Designing a nanobody against a GYD domain-containing protein

The surface this nanobody covers is a mostly helical patch on a GYD domain-containing protein from Nitrosopumilales, where nonpolar side chains lie among polar and charged ones. All structures and binding outcomes described here come from computation, not from measurement.

Target sequence: MATYGVYGSHTTEACPLNHKENRMAVIESGPLFKQAAESAGVKVLAQYHSGLEHTFLWVLDAKDAQTIETLMIQTGVTKFNALRIVPVFTFEHVIEICKKMEEQS

Starting nanobody sequence: EVQLVESGGGVVQPGGSLRLSCAASGFTLSQYWMHWVRQAPGKGPEWVSSILPLGDITLYADSVKGRFTISRDNSKNTLYLQMNSLRPEDTALYYCARTSGGFFISGSARDYYDYSSQGTLVTVSS

Modelled complex:
Amino acid sequence: MATYGVYGSHTTEACPLNHKENRMAVIESGPLFKQAAESAGVKVLAQYHSGLEHTFLWVLDAKDAQTIETLMIQTGVTKFNALRIVPVFTFEHVIEICKKMEEQS
Amino acid sequence: EVQLVESGGGVVQPGGSLRLSCAASGFTLSQYWMHWVRQAPGKGPEWVSSILPLGDITLYADSVKGRFTISRDNSKNTLYLQMNSLRPEDTALYYCARTSGGFFISGSARDYYDYSSQGTLVTVSS
Repeated sequence: MATYGVYGSHTTEACPLNHKENRMAVIESGPLFKQAAESAGVKVLAQYHSGLEHTFLWVLDAKDAQTIETLMIQTGVTKFNALRIVPVFTFEHVIEICKKMEEQS
Repeated sequence: EVQLVESGGGVVQPGGSLRLSCAASGFTLSQYWMHWVRQAPGKGPEWVSSILPLGDITLYADSVKGRFTISRDNSKNTLYLQMNSLRPEDTALYYCARTSGGFFISGSARDYYDYSSQGTLVTVSS
């Protein structure tokens, strides 16, 4: 299990705020994403969206990035969003790495 | 030719169980989104459950979650719905359906289904 930042974006034209078909997809399918993720062994840690930037950031725990990619395709997120899947870790983890680097000399 | 043929419906008492089957021909069932949909008398279609093509991702309507289990047997090209703890409000015509798109369909059947079966009646009554 590892933590990933999933960075999504869509055009202003495709935004659910401006596009009725995509808005209906969010209303009907959005509530099911956590269930789909759980079924795939993916844990949803956070989901935040910016309507002004037309982006979102979801923080997920998953086995690997391929599991996330498959989930996003299957759930239809990729129909109107472009995604980047990036391994991330806590700032505390960064501090621990920096401390270990200073111990090795 | 694409065909979906369902079976397993019938009359059962509240608290009982039934297993519905949906045999697919003319396509490989595991390559498509597969769904169970029901329609109670005098009501519109209601989405029940889905199984996704690339893994064991399964989805359920809130009304059936924990009581129904969708599954498939790829060697028999057959979709199943195991229905436990049945209630009178589960009485409906049940049919299976296929989509090739990546959309979820929650709460109702829409024009998103490529093919659907004729349906099998499930009646839950004392």

Residues are numbered sequentially along each chain, not by an antibody scheme. Every change is to the binder, whose three recognition loops are CDR1, CDR2 and CDR3. Each variant is made from the running best and compared with it. At first that is the starting design, which cannot be placed reliably on the target, so its contacts are unknown.

Problem 1. L52W/F104Y enlarges Leu52 in CDR2 and adds a hydroxyl to Phe104 in CDR3. How does the pair fare?

Solution. It comes out behind in the prediction. The binder's placement remains uncertain, and neither change can be blamed separately.

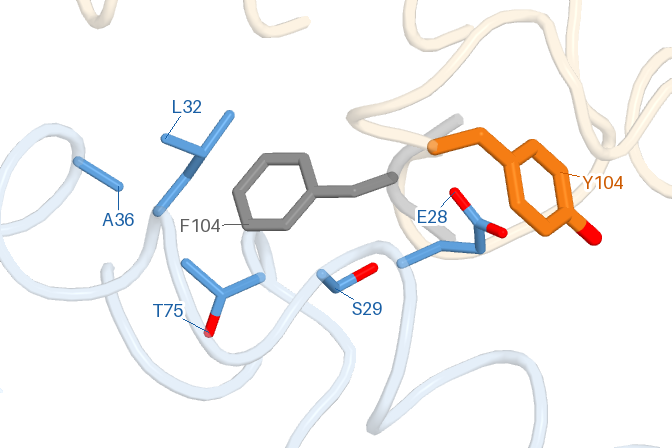
F104Y is shown with the old side chain in gray, the new one in orange, and target residues Glu28, Ser29, Leu32, Ala36 and Thr75 in blue. Each close-up shows one of several predicted models, with close polar atoms joined by dashes; some don't hold up in repeat predictions, and the text doesn't count them.

Problem 2. Within CDR2, L52I/L54G/D56S reshapes one leucine, removes the side chain of another and drops a negative charge. What is the effect?

Solution. The set is predicted to be deleterious. Glycine may loosen the loop, but there is no dependable structure to check this against.

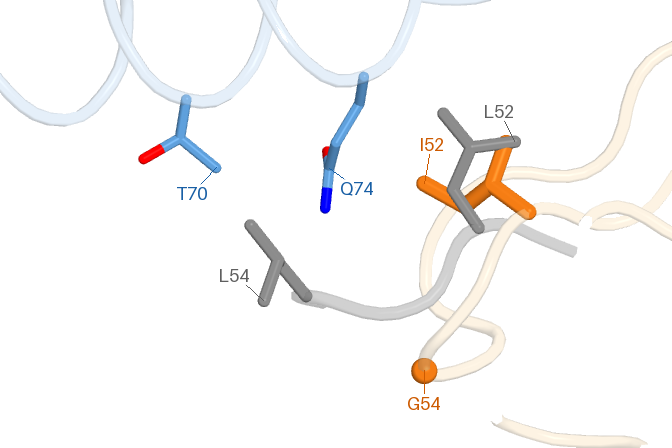
L52I and L54G are shown with target residues Thr70 and Gln74.

Problem 3. L52Y alone puts an aromatic ring in place of the CDR2 leucine. Does it help or hurt?

Solution. It is predicted to destabilize the complex. No contacts can be assigned, though the position may be poorly suited to a rigid ring.

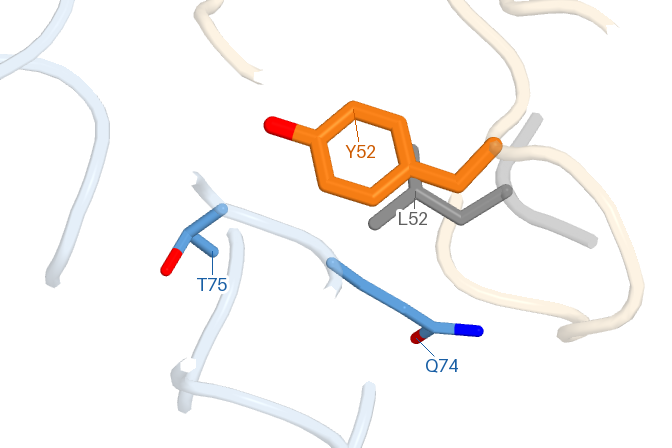
L52Y is shown with target residues Gln74 and Thr75.

Problem 4. G102T/F103E/F104Q turns a glycine and two phenylalanines in CDR3 into polar residues, one of them acidic. How does this compare?

Solution. The variant falls behind in the prediction, still without a settled placement. Lost nonpolar surface, added charge or reduced backbone freedom could each contribute.

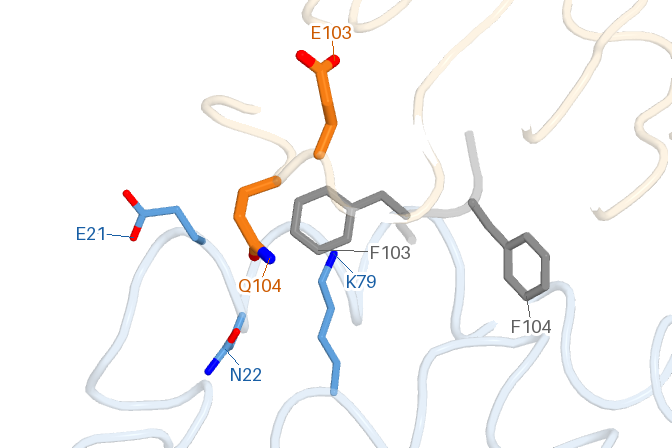
F104Q and F103E are shown with target residues Glu21, Asn22 and Lys79, the old binder overlaid on the new pose.

Problem 5. L59Y gives the strand just after CDR2 a larger, hydroxyl-bearing side chain. What follows?

Solution. The change is predicted to be deleterious. Tyrosine may be too bulky here, although no reliable contacts confirm that.

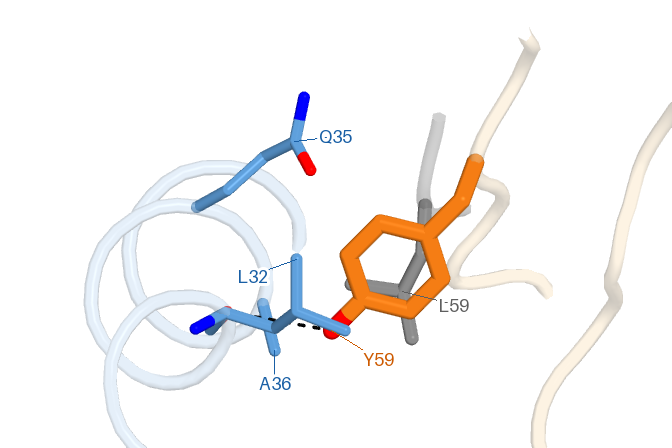
L59Y is shown with target residues Leu32, Gln35 and Ala36.

Problem 6. F104V trades a CDR3 ring for a small, branched nonpolar side chain. What does the trade do?

Solution. It is predicted to be neutral and is not kept. Val104 makes no consistent contact with the target, and the tie suggests that the ring contributes little at this stage.

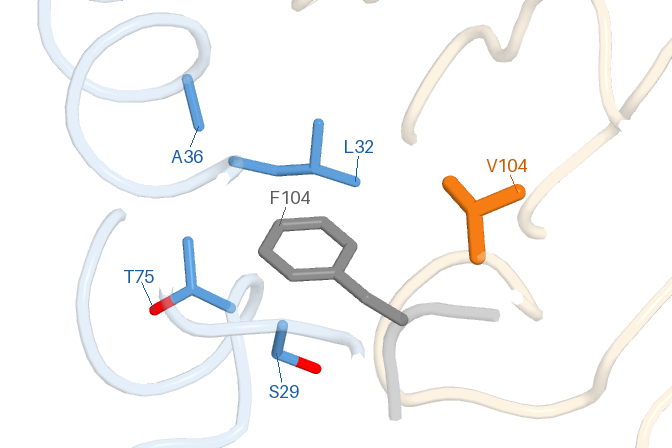
F104V is shown with target residues Ser29, Leu32, Ala36 and Thr75.

Problem 7. L54Q/I57L/G102E adds an amide and moves a side-chain branch in CDR2, while putting an acid in CDR3. How does it fare?

Solution. Together these changes are predicted to destabilize the complex. With the binding geometry unresolved, no contact explains why.

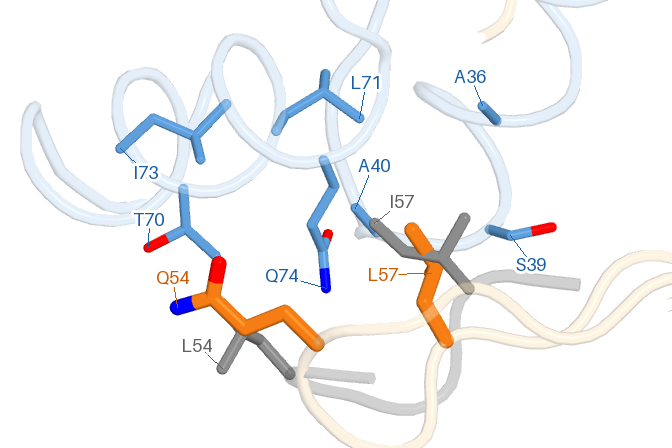
I57L and L54Q are shown with target residues including Ala36, Ser39, Thr70, Leu71 and Gln74.

Problem 8. What happens when L54Q, which makes a nonpolar CDR2 position polar, is tried alone?

Solution. It comes out level in the prediction, with placement still uncertain, and is not kept. The previous loss therefore probably involves I57L, G102E or the combination.

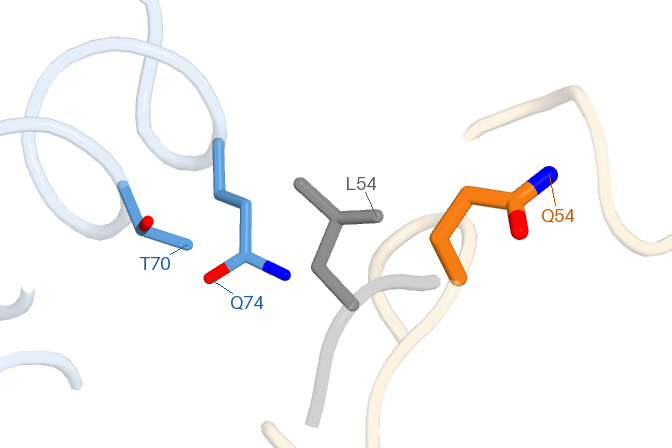
L54Q is shown with target residues Thr70 and Gln74.

Problem 9. L54F/F103L/F104N adds a ring to CDR2 and takes two from CDR3. What is the net effect?

Solution. The predicted effect is neutral, so the starting design stays. Phe54 forms a hydrogen bond through its backbone to target Gln74. Leu103 forms one to target Ser29 and rests against Ser29 and Leu32, while Asn104 grazes Glu28. Having identifiable contacts does not by itself put a variant ahead.

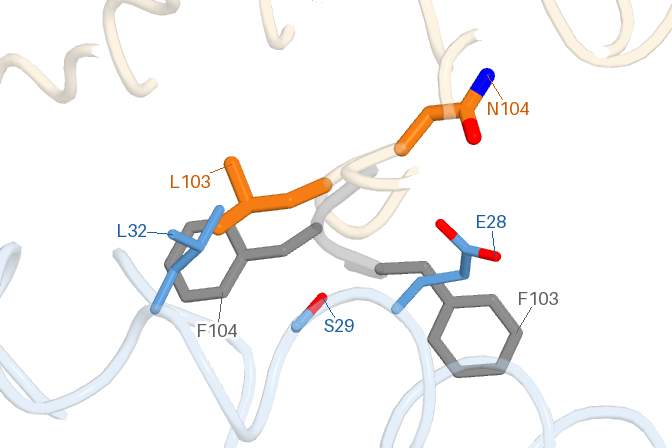
F103L and F104N are shown with target residues Glu28, Ser29 and Leu32, the old binder overlaid on the new pose.

Problem 10. L52T/F104L/S106R puts a small polar residue in CDR2, and a leucine and a positive charge in CDR3. How does it compare?

Solution. It roughly ties in the prediction and is set aside. No trustworthy placement emerges, and the tie could hide opposing effects.

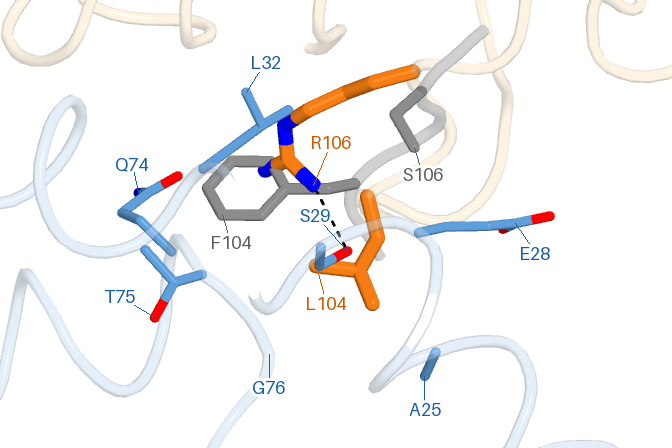
F104L and S106R are shown with target residues including Glu28, Ser29, Leu32, Gln74 and Thr75.

Problem 11. L52H replaces the CDR2 leucine with a small polar ring. What is the result?

Solution. Histidine is predicted to be deleterious, with no contacts to interpret. Tyrosine and histidine have now each lost alone, and tryptophan in a pair, which suggests that leucine fits here better than a ring.

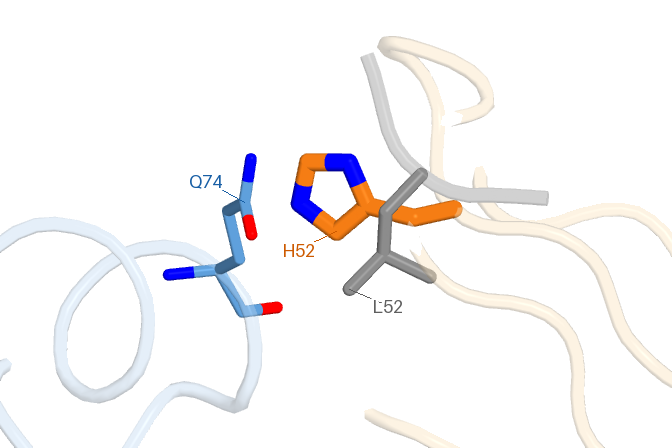
L52H is shown with target residue Gln74.

Problem 12. In CDR3, G102K/I105W replaces glycine with a long basic side chain and isoleucine with a broad aromatic one. How does the pair fare?

Solution. It comes out ahead in the prediction and becomes the running best. The binder now has a defined placement, with Trp105 lying against target Ser29 and Leu32, while Lys102 finds no lasting partner. Tryptophan plausibly helps by covering nonpolar helix surface, but neither change is tested alone.

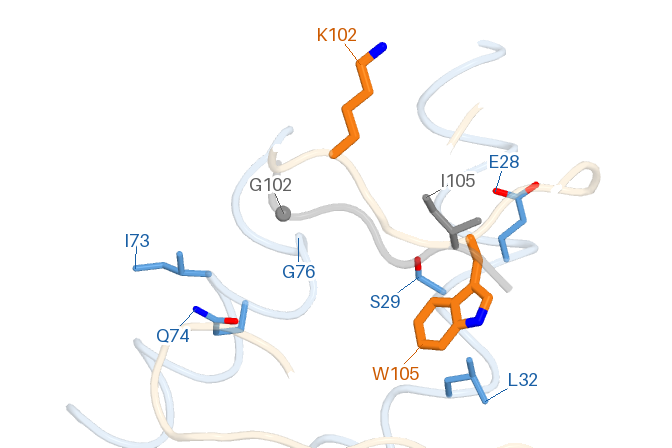
I105W and G102K are shown with target residues including Glu28, Ser29, Leu32 and Gln74.

Problem 13. Trp33 in CDR1 makes only glancing contact with target Gln74. What does W33Y do?

Solution. It is predicted to stabilize the complex and is carried forward. Tyr33 forms a hydrogen bond to the backbone of Gln74, and binder Phe104 gains contact with target Ala25. The likely advantage is a hydroxyl that reaches a backbone group the tryptophan did not engage.

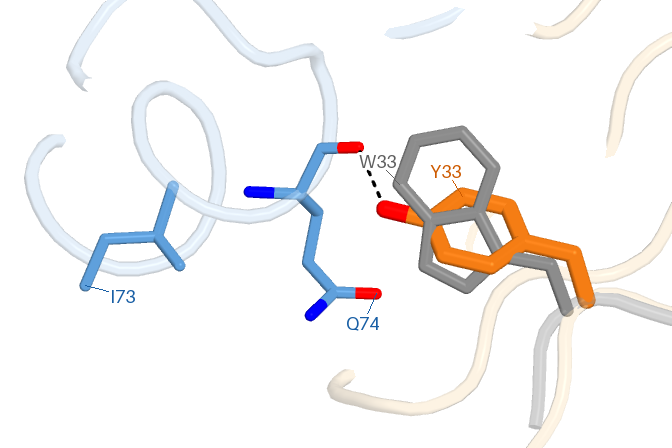
W33Y is shown with target residues Ile73 and Gln74.

Problem 14. Gly55 in CDR2 has no persistent contact with the target. What happens when G55L gives it a nonpolar side chain?

Solution. The change is predicted to be beneficial and joins the running best. Leu55 settles against target Thr70, and the binder shifts. Its Pro53 gains a backbone hydrogen bond to target Gln74, and Trp105 meets target Ala25 as Phe104 leaves it. Binder Ile57 loses its packing against target Leu71 and Gln74. Leucine probably covers surface that glycine left exposed, though the shift may also contribute.

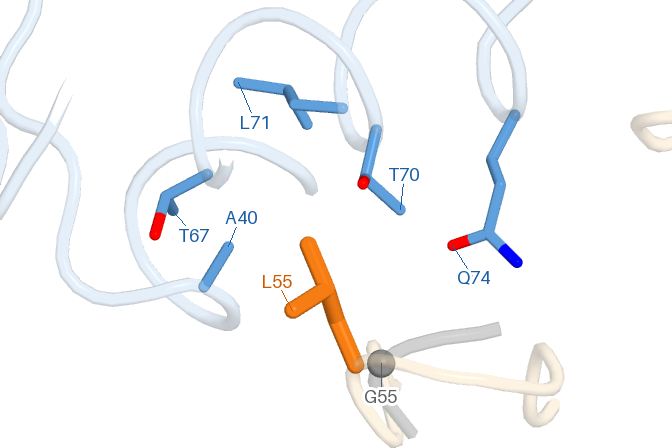
G55L is shown with target residues Ala40, Thr67, Thr70, Leu71 and Gln74.

Problem 15. Ser106 in CDR3 has no regular partner on the target. What does removing its side chain with S106G do?

Solution. The variant finishes level in the prediction, so serine stays. Gly106 only brushes target Glu28 and Leu32, suggesting that little depends on this side chain in the present arrangement.

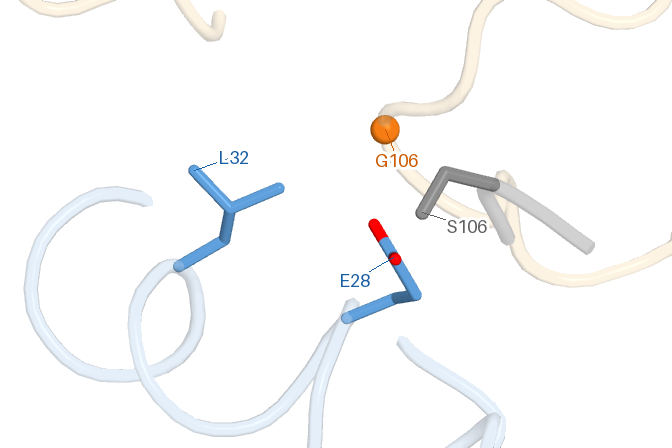
S106G is shown with target residues Glu28 and Leu32, the old binder overlaid on the new pose.

Problem 16. Phe103 in CDR3 lightly touches target Gln74, Thr75 and Gly76. How does F103Q, exchanging its ring for an amide, compare?

Solution. It is predicted to be neutral, and phenylalanine stays. Gln103 skims target Ile73, Gln74 and Gly76. Both side chains seem to sit at the rim of the interface, where their chemistry matters little.

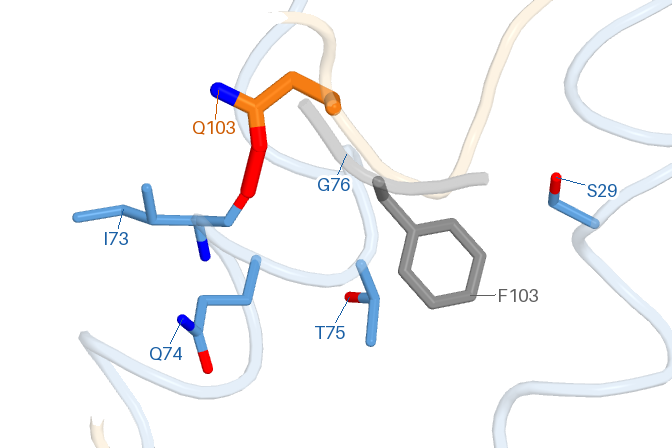
F103Q is shown with target residues Ser29, Ile73, Gln74, Thr75 and Gly76.

Problem 17. Asp56 in CDR2 grazes target Ser39. In CDR3, Phe104 makes a backbone hydrogen bond to target Ser29, and Gly107 just reaches target Glu28. What does D56T/F104L/G107F do?

Solution. The set is predicted to stabilize the complex and becomes the running best. Thr56 still only grazes Ser39. Leu104 lies against target Thr75 and forms a hydrogen bond with Gln74, backbone to backbone. Phe107 covers target Leu32 and makes a backbone hydrogen bond to Glu28.

Elsewhere, binder Leu55 gains contact with target Leu71, while binder Thr58 loses a hydrogen bond to Ser39 and binder Lys65 leaves target Gln35. A better seated CDR3 may outweigh these losses, but the gain cannot be assigned to any one change.

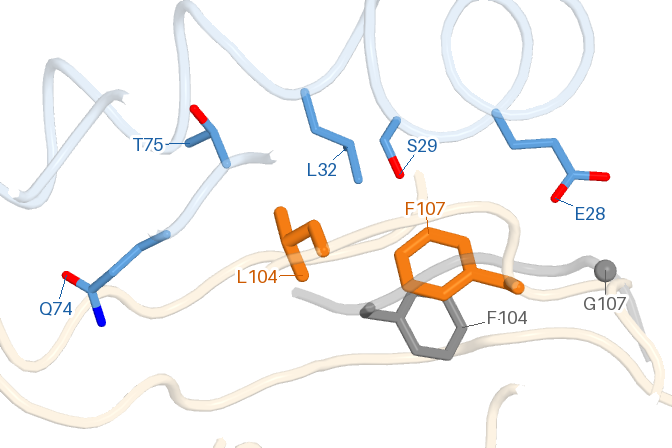
F104L and G107F are shown with target residues Glu28, Ser29, Leu32, Gln74 and Thr75.

The best design overall carries W33Y/G55L/D56T/G102K/F104L/I105W/G107F. It comes out far ahead of the start in the prediction, and its interface is modelled with moderate confidence.

Final sequence: EVQLVESGGGVVQPGGSLRLSCAASGFTLSQYYMHWVRQAPGKGPEWVSSILPLLTITLYADSVKGRFTISRDNSKNTLYLQMNSLRPEDTALYYCARTSGKFLWSFSARDYYDYSSQGTLVTVSS

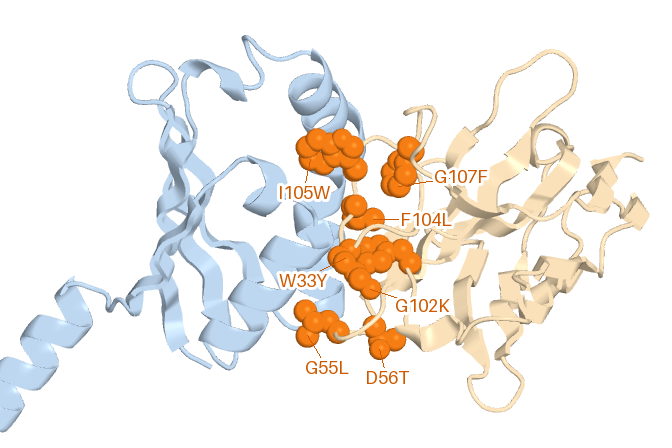
The final complex is shown with the target in pale blue, the binder in pale orange and the side chains that differ from the start as orange spheres.

The predictions favor a binder that covers two regions of this target with nonpolar side chains, supported by hydrogen bonds that often involve backbone. In the first region, they favor large aromatics in CDR3, although both arrived alongside other changes. Binder Trp105 ends up against target Glu21, Asn22, Ala25, Lys79 and Phe80, with a backbone hydrogen bond to Ser29. Binder Phe107 and Trp47 share target Leu32, while binder Ser106 and Ser108 form hydrogen bonds to target Glu28.

The second region centres on target Gln74. Here the best supported choices, each tested alone, are tyrosine at binder position 33 to reach the target backbone and leucine at 55 to cover Thr70 and Leu71. Binder Leu52, Pro53, Leu54 and Leu104 also gather around Gln74. Alongside, the aliphatic Ile57 and Leu59 of the binder lie on the target stretch from Gln35 to Ala40.

The predictions argue against rings at binder position 52, tyrosine at 59, and the combinations L52I/L54G/D56S, G102T/F103E/F104Q and L54Q/I57L/G102E. Those warnings come from designs with uncertain placement, so their structural causes remain open. Swapping a faint or absent contact for another faint one, as at 103 and 106, brings no predicted gain.